# Recognition of TrpR (YerC/YecD) by a minibinder

The target was TrpR, a YerC/YecD protein from Candidatus Gottesmanbacteria.

Target sequence: MKKISTSDELYTAILSLKNETETKQFFRDLLTLAEIKEFSNRWQVVKMLYLGMSYTNIARKLRVSTATVTRVAHWLHKGMGGYKAVGDRTLKKHTS

Starting binder sequence: SEEEEGLSGEEKKEKKKRRKKTKKPHIKILKELKKEAKGSKKLRKYIRDLIELLEEEESTDDDLKVMREVILSVIEEVKELKKRLAKGGKGKKQ

Folding the sequences together gives this model.
Amino acid sequence: MKKISTSDELYTAILSLKNETETKQFFRDLLTLAEIKEFSNRWQVVKMLYLGMSYTNIARKLRVSTATVTRVAHWLHKGMGGYKAVGDRTLKKHTS
Amino acid sequence: SEEEEGLSGEEKKEKKKRRKKTKKPHIKILKELKKEAKGSKKLRKYIRDLIELLEEEESTDDDLKVMREVILSVIEEVKELKKRLAKGGKGKKQ
């Protein structure tokens, strides 16, 4: 019998979301407004790193701490590959 | 930063002066790590970006705490790079 961690159950729940409306509702139920803002800012840092912006300009433009930029840059550089997988799928997709 | 918003001008000067003193060792370590990372263009660029952030922006105490954690990770990354290079070149000579 395979043991499934509580975090794996959370990931399964997230994968079951059907559309943007359900996603907004689920994350609003799950997270505080402050957590949503923080995680949204982290994703914006990823997007700006894909655009090639300097760390300094990212911090200034998003008005986030250098700690936030440093953490996100580090996880994109040498994390679990999650930012890179999603970033490559969603941020590199426009071609002429 | 949040901590600095409630401070007088003199308190801000003193805190900034202490932070400059605190971050000099961080910059020195990163510069040495960059030299040791000659086998990886990607790692050297990443280290350079970290140095530039420290040099170009004021850092809060929390920013420096995060930077210390990142530096520890970069130290391990450089150690792993050096092992791979030694194994591929120097370790095979044995």
């Amino acid at each position: 019998m395979k043991k499934i961690s509580t975090s794996d159950e959370l990931y399964t729940a997230i994968l079951s979301l059907k559309n943007e409306t359900e996603t907004k509702q689920f994350f609003r139920d799950l997270l505080t407004l402050a957590e949503i803002k923080e995680f949204s800012n982290r994703w914006q840092v990823v997007k700006m790193l894909y655009l090639g912006m300097s760390y300094t300009n990212i911090a200034r433009k998003l008005r986030v701490s250098t700690a936030t930029v440093t953490r996100v840059a580090h996880w994109l550089h040498k994390g679990m590959g999650g930012y890179k997988a999603v970033g490559d799928r969603t941020l590199k997709k426009h071609t002429s | 930063s949040e901590e600095e918003e409630g401070l007088s001008g003199e308190e801000k000067k003193e805190k900034k002066k202490r932070r400059k003193k605190t971050k000099k060792p961080h910059i020195k370590i990163l510069k040495e790590l960059k030299k040791e990372a000659k086998g990886s263009k990607k790692l050297r660029k990443y280290i350079r970006d970290l140095i530039e952030l420290l040099e170009e922006e004021e850092s809060t105490d929390d920013d420096l705490k995060v930077m210390r954690e990142v530096i520890l990770s970069v130290i391990e990354e450089v150690k792993e790079l050096k092992k791979r290079l030694a194994k591929g070149g120097k370790g095979k000579k044995q």

All structures and binding outcomes described here came from computation, not from experiment.

## Binder helix 2 against the target's tyrosine and histidines

The first trial combined L53I and E77V, which, per the model, probably impaired recognition of the target severely. In the parent, at this point the starting design, Leu53 on helix 2 lay against target Tyr55 and Thr66. Binder Glu77, on helix 3, hydrogen-bonded to target His77 and rested against it and Lys78. The variant could not be placed reliably on the target. Branching closer to the backbone at 53 or losing the carboxylate at 77 could each have been responsible.

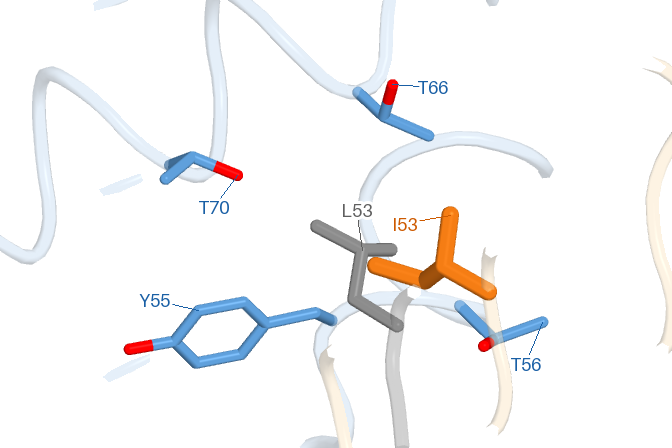
L53I beside target Tyr55, Thr56, Thr66 and Thr70, with the old side chain in gray, the new one in orange and target residues in blue. Each close-up shows one of several predicted models, with close polar atoms joined by dashes; the text goes by what most predictions agree on, which may be fewer bonds.

With L53R alone, the binder was expected to bind far less tightly. No dependable bound arrangement emerged. The ring of target Tyr55 and the methyl group of Thr66 had offered leucine a nonpolar surface, which presumably could not accommodate a long, charged arginine.

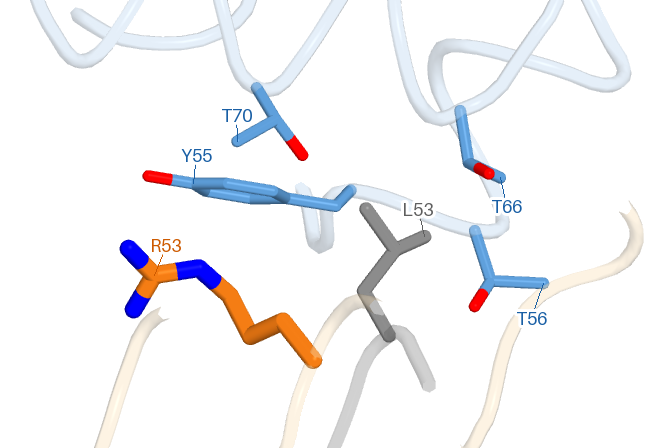
L53R with target Tyr55, Thr56, Thr66 and Thr70.

The next change was Y46K, and the predicted hold on the target was much looser. Binder Tyr46, on helix 2, had covered target Ala73, His74 and His77 and hydrogen-bonded to His74. With lysine, the binder's placement became uncertain, suggesting that a thin, flexible, cationic chain was a poor substitute for a broad ring.

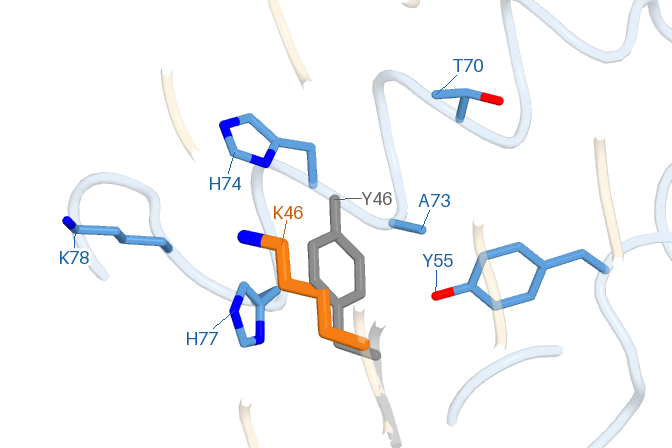
Y46K, superimposed on the parent's pose, near target Ala73, His74 and His77.

In terms of predicted binding, K41P, Y46F and E57V together left the binder about on par with the parent. Binder position 41 made no lasting target contact as either residue. Phe46 lost the hydrogen bond to target His74 but kept the ring's packing and reached target Tyr55. In the binder's loop, Val57 still touched target Thr56 and Thr66 but gave up the salt bridge to Arg60. Elsewhere, binder Glu69 paired with target Arg71, while binder Glu80 parted from target Lys78. Gains and losses may have cancelled, and the parent was retained.

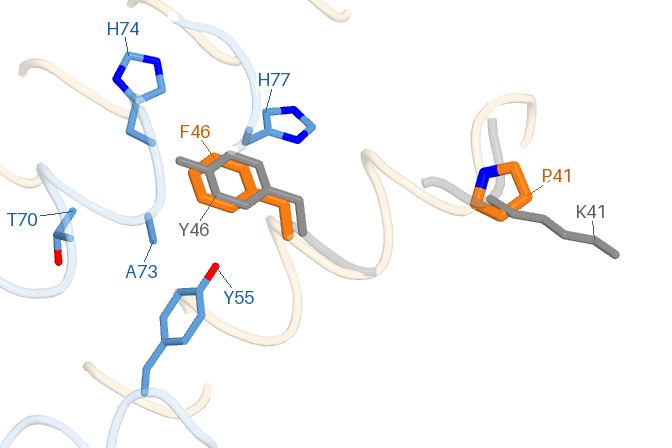
Y46F and K41P, with target Tyr55, Ala73, His74 and His77.

## The near end of binder helix 3

There was reason from the model to expect that D62E made binding stronger. Binder Asp62 had only grazed target Ala67, whereas glutamate formed a salt bridge with target Arg71. The charge was unchanged, so the benefit probably came from the reach of one extra methylene group. This variant became the parent.

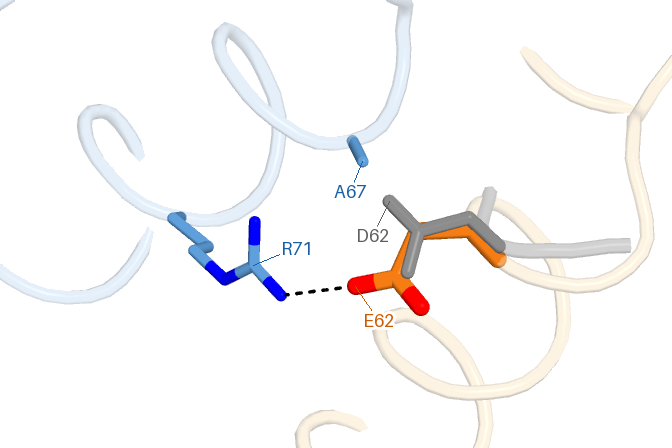
D62E with target Ala67 and Arg71.

## Side chains facing target Tyr55, Thr56 and His77

The Y46F, D49N form of the binder was predicted to grip the target more tightly. Binder Phe46 exchanged a hydrogen bond to target His74 for packing against it, while staying on Ala73 and His77. Binder Asn49 lay against target Tyr55 as aspartate had, but without a charge beside the ring. Binder Lys42 also gained a hydrogen bond to the backbone of target His77, and binder Ser73 settled against target His74. Removing a hydroxyl and a charge may have made this face easier to bury, although neither mutation was tested alone. Both were carried forward.

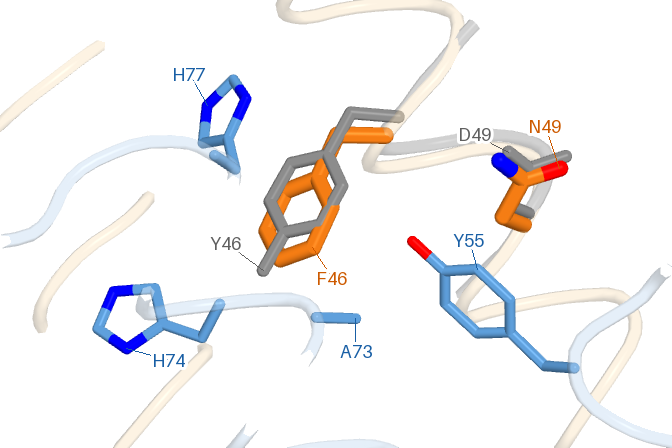
Y46F and D49N with target Tyr55, Ala73, His74 and His77.

Per the model, E56L with E77D probably impaired recognition by a wide margin. Binder Leu56 still touched target Thr56 but could not keep glutamate's hydrogen bond to it. The shorter Asp77 formed a salt bridge with target Lys78 and let go of target His77, whose backbone also lost its bond to binder Lys42. New packing of binder Phe46 and Leu50 on target Tyr55 did not compensate. The lost hydrogen bonds were a plausible cause, but the cost could not be assigned to either mutation.

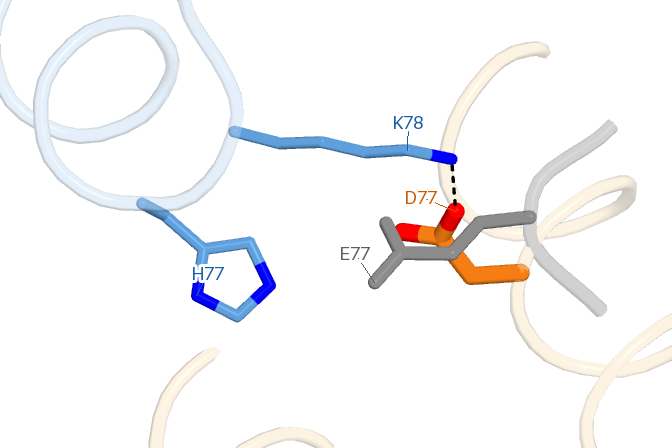
E77D with target His77 and Lys78.

## The binder's loop and the target's threonines

With E57N, S59P and D63L, the binder was expected to bind more tightly. Binder Asn57 gave up the salt bridge to target Arg60, hydrogen-bonded to target Thr56 and stayed against Thr66. Binder Ser59 had brushed target Thr66, and the proline made no persistent contact. On helix 3, Leu63 kept aspartate's packing on target Thr66 but lost its hydrogen bonds to that residue and the Ala67 backbone. Binder Glu62 now rested on target Ala67, while binder Glu56 and Val70 lost their packing on target Thr56 and Thr70, respectively.

Leucine may have been cheaper to bury than aspartate, and proline may have stiffened the loop, but the gain belonged to the three mutations jointly. All three entered the parent.

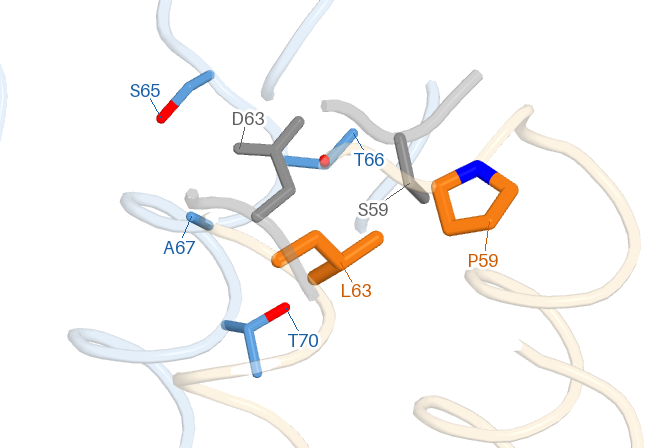
D63L and S59P with target Ser65, Thr66, Ala67 and Thr70.

The changes in the following trial were L43F and N57Q, and the modelled hold was looser. Binder Phe43 pressed on target His77, which leucine had hardly reached, while binder Lys42 lost both its packing and its hydrogen bond there. Binder Gln57 only skimmed target Thr56 and Thr66, without asparagine's hydrogen bond. Either larger side chain may have upset an existing fit.

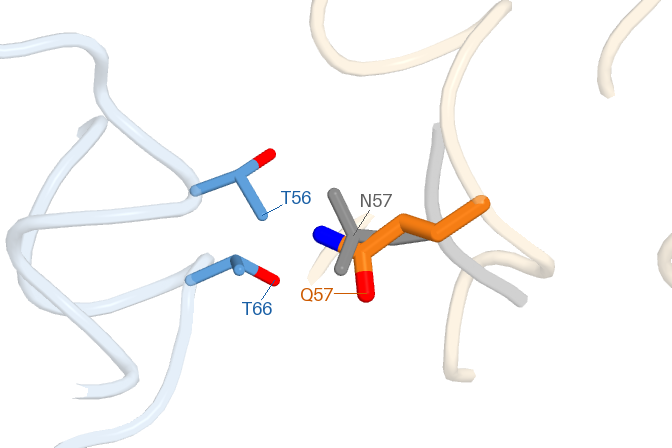
N57Q with target Thr56 and Thr66.

In terms of computed binding, L50K, E56A and E77D made the binder far inferior to the parent. Binder Leu50 had sat at the margin of target Tyr55 and Thr70, while binder Glu56 and Glu77 had hydrogen-bonded to target Thr56 and His77. The variant gave no trustworthy complex. Altering both glutamates had gone badly before, and a charge at position 50 may have added to the difficulty.

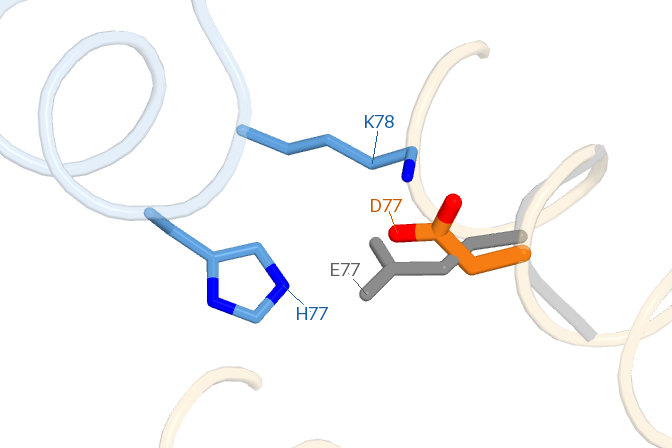
E77D, superimposed on the parent's pose, with target His77 and Lys78.

There was reason to expect that M67R made binding weaker in the model. Binder Met67, on helix 3, had made only glancing contact with target Thr70, and arginine found no steady partner. Binder Leu43 gained packing on target His77. These contacts did not explain the decline.

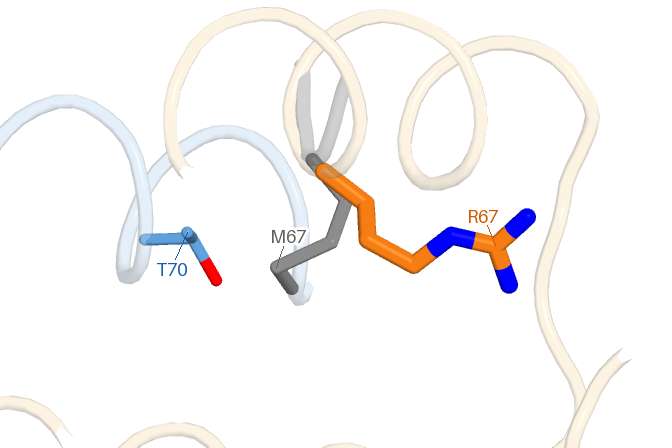
M67R with target Thr70.

The L53H, N57D, E77K form was predicted to grip the target much less tightly. No convincing bound geometry was found. The mutations put a polar ring where leucine had met target Tyr55 and Thr66, a charge where asparagine had bonded to target Thr56, and a cation where glutamate had adjoined target His77 and Lys78. Any of these could have contributed.

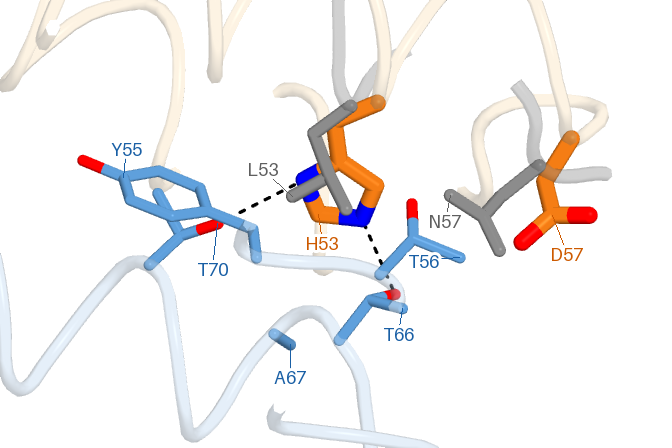
L53H and N57D with target Tyr55, Thr56, Thr66, Ala67 and Thr70.

Per the model, L43I with E62D probably left recognition intact. Binder Ile43 grazed target His77 as leucine had, and Asp62 drew back to a faint contact with target Ala67. Reversing the earlier D62E gain perhaps cost little because Glu62 in this parent no longer showed its salt bridge to target Arg71, although an offset from L43I could not be excluded. Neither mutation was kept.

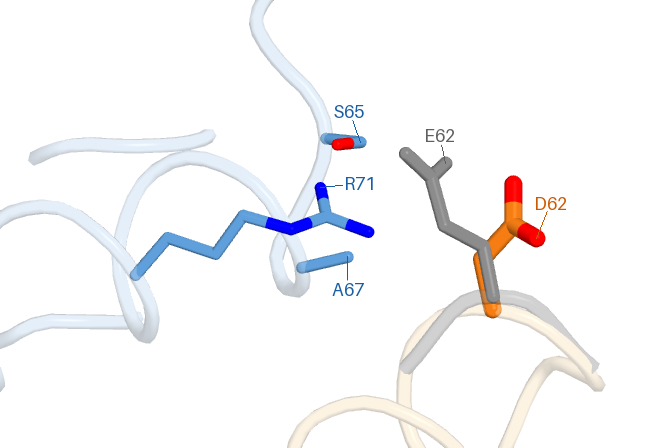
E62D with target Ser65, Ala67 and Arg71.

With N57H, the binder was expected to bind less tightly. Histidine preserved the contact with target Thr66 but not the hydrogen bond to target Thr56. This single mutation supported what the glutamine variant had suggested: in this loop, the ability to hydrogen-bond was not enough, and asparagine's size and geometry seemed to matter.

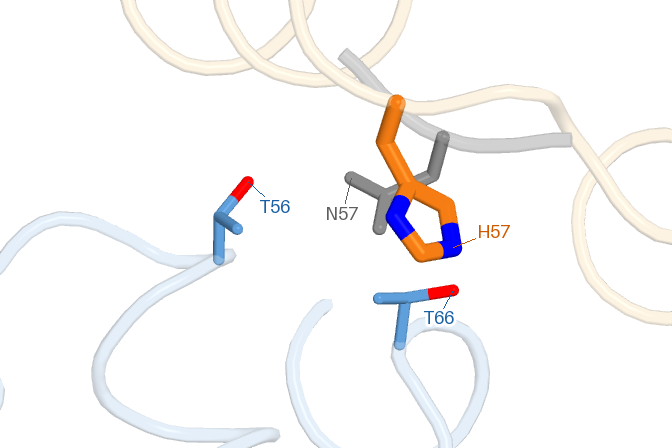
N57H with target Thr56 and Thr66.

## The middle of the interface, around target Tyr55 and Thr70

The change to glutamine in L53Q made the predicted hold much looser. Binder Gln53 retained leucine's contacts with target Tyr55 and Thr66 and added hydrogen bonds to the Thr66 backbone and to Thr70. A buried amide must give up its bonds to water, and the new ones apparently did not repay that cost. A preference for a nonpolar side chain also fitted the arginine and histidine variants. The isoleucine variant hinted that shape mattered too, though it carried a second mutation.

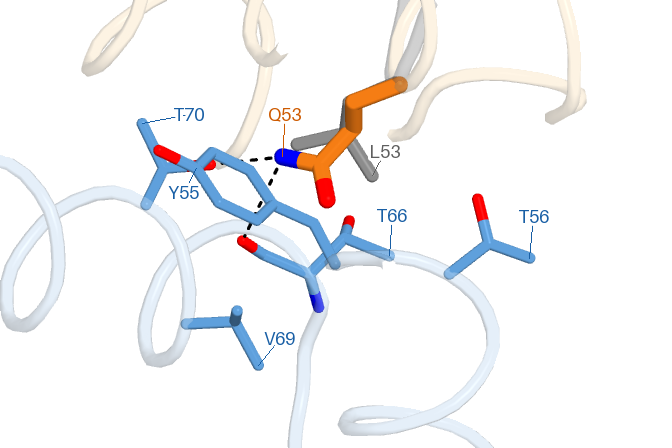
L53Q with target Tyr55, Thr56, Thr66, Val69 and Thr70.

In terms of predicted binding, N49F, E62N and V66T left the binder greatly inferior to the parent. Binder Phe49 remained against target Tyr55, while Asn62 only brushed target Ser65 and Ala67. Binder Thr66 kept valine's contacts with target Ala67, Thr70 and Arg71 and added a hydrogen bond to Arg71. A hydroxyl in a packed site may have been costly, but so may the bulk at 49 or the lost charge at 62.

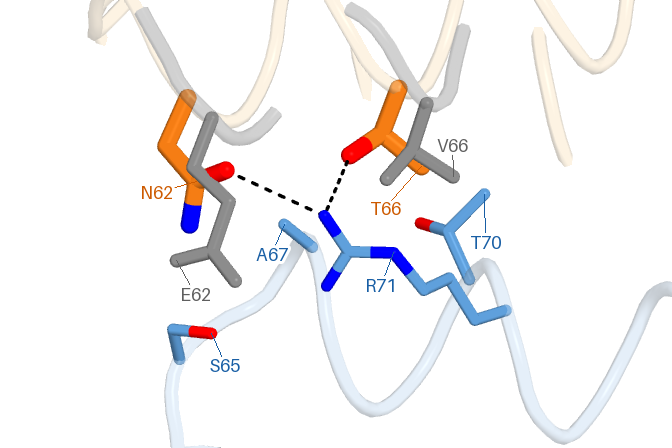
V66T and E62N with target Ser65, Ala67, Thr70 and Arg71.

The calculations gave reason to expect that N49F with N57Q made binding far weaker. In the parent, Asn49 had touched target Tyr55 and Asn57 had engaged target Thr56 and Thr66, but the variant had no well-defined position. Glutamine at 57 had earlier accompanied a smaller loss, and both variants containing Phe49 fared very poorly. That cast suspicion on the large ring without isolating its effect.

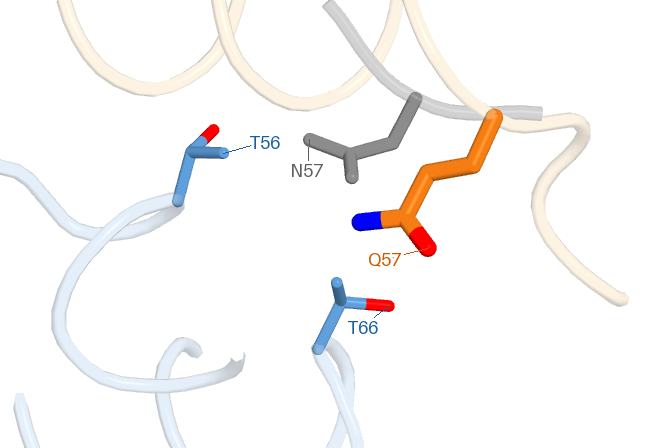
N57Q, superimposed on the parent's pose, with target Thr56 and Thr66.

## The patch around target His74 and His77

The F46R form of the binder was predicted to grip far less tightly. Phenylalanine had spanned target Ala73, His74 and His77, and with arginine no reliable complex was obtained. Like lysine before it, arginine replaced an aromatic ring with a flexible cation. Together, these single mutations suggested that the patch preferred a neutral aromatic partner.

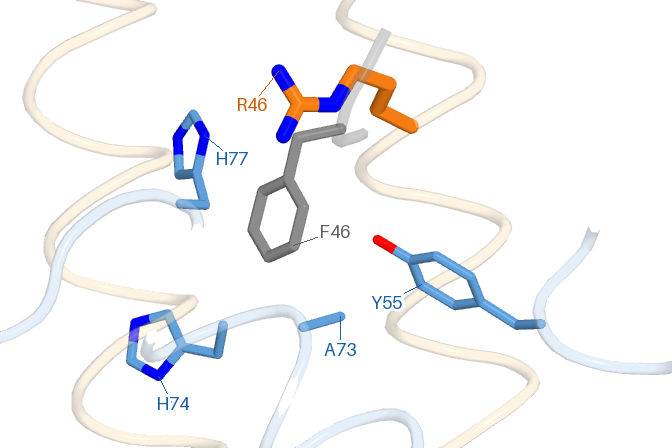
F46R, superimposed on the parent's pose, with target Tyr55, Ala73, His74 and His77.

Per the model, K42L, L50D and E77M probably impaired recognition greatly. Binder Leu42 and Met77 both stayed against target His77, but neither kept its predecessor's hydrogen bond. Binder Asp50 remained at the fringe of target Tyr55 and Thr70, now bearing a charge. Binder Phe46 also lost contact with target Ala73, and binder Ser73 lost its hydrogen bond to target His74. Weakened polar contacts around the histidines offered one explanation, and disruption of helix 2 by aspartate another.

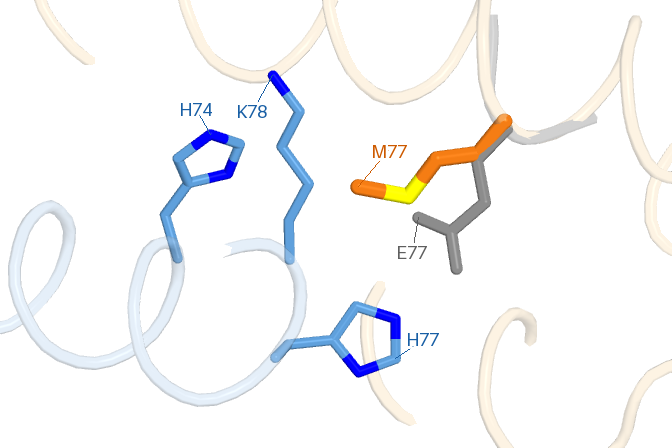
E77M with target His74, His77 and Lys78.

## The interface as a whole

The best design came from the eighth trial and carried Y46F, D49N, E57N, S59P, D62E and D63L. It was predicted to bind far better than the starting design, and its interface was modelled with confidence.

Final binder sequence: SEEEEGLSGEEKKEKKKRRKKTKKPHIKILKELKKEAKGSKKLRKFIRNLIELLEENEPTDELLKVMREVILSVIEEVKELKKRLAKGGKGKKQ

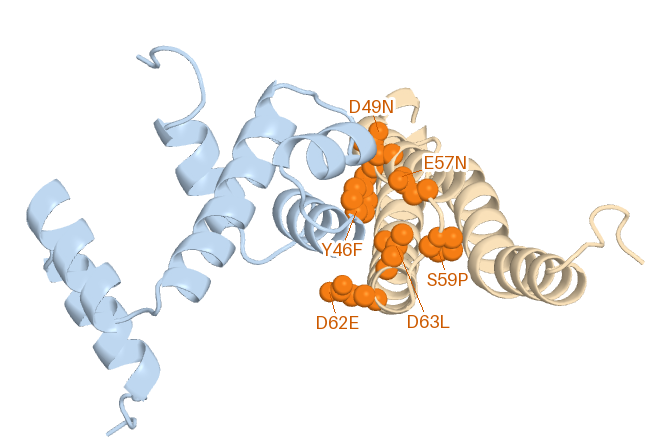
The final complex, with the target in pale blue, the binder in pale orange and side chains that differ from the start as orange spheres.

The predictions favored two anchors on binder helix 2: an aromatic ring at 46 against target Ala73, His74 and His77, and leucine at 53 against target Tyr55 and Thr66. On helix 3, Leu63, Val66 and Val70 extended this nonpolar face along the target from Thr66 to His74, although their separate contributions were not established.

Around that face, the predictions favored polar side chains of suitable reach. Binder Glu56 and Asn57 hydrogen-bonded to target Thr56, binder Lys42 and Glu77 to target His77, and binder Ser73 to target His74. Of these, only Asn57 was probed by a single mutation. A small neutral amide was favored at 49 in company with Phe46, and glutamate at 62 helped when it reached target Arg71.

The clearest things to avoid were cations at 46, charged or polar residues at 53, histidine at 57 and arginine at 67. Combinations that replaced Glu77, Glu56 or Leu50, or put phenylalanine at 49, also fared very poorly. An added hydrogen bond did not improve predicted binding in the variants where it came from making a packed nonpolar side chain polar.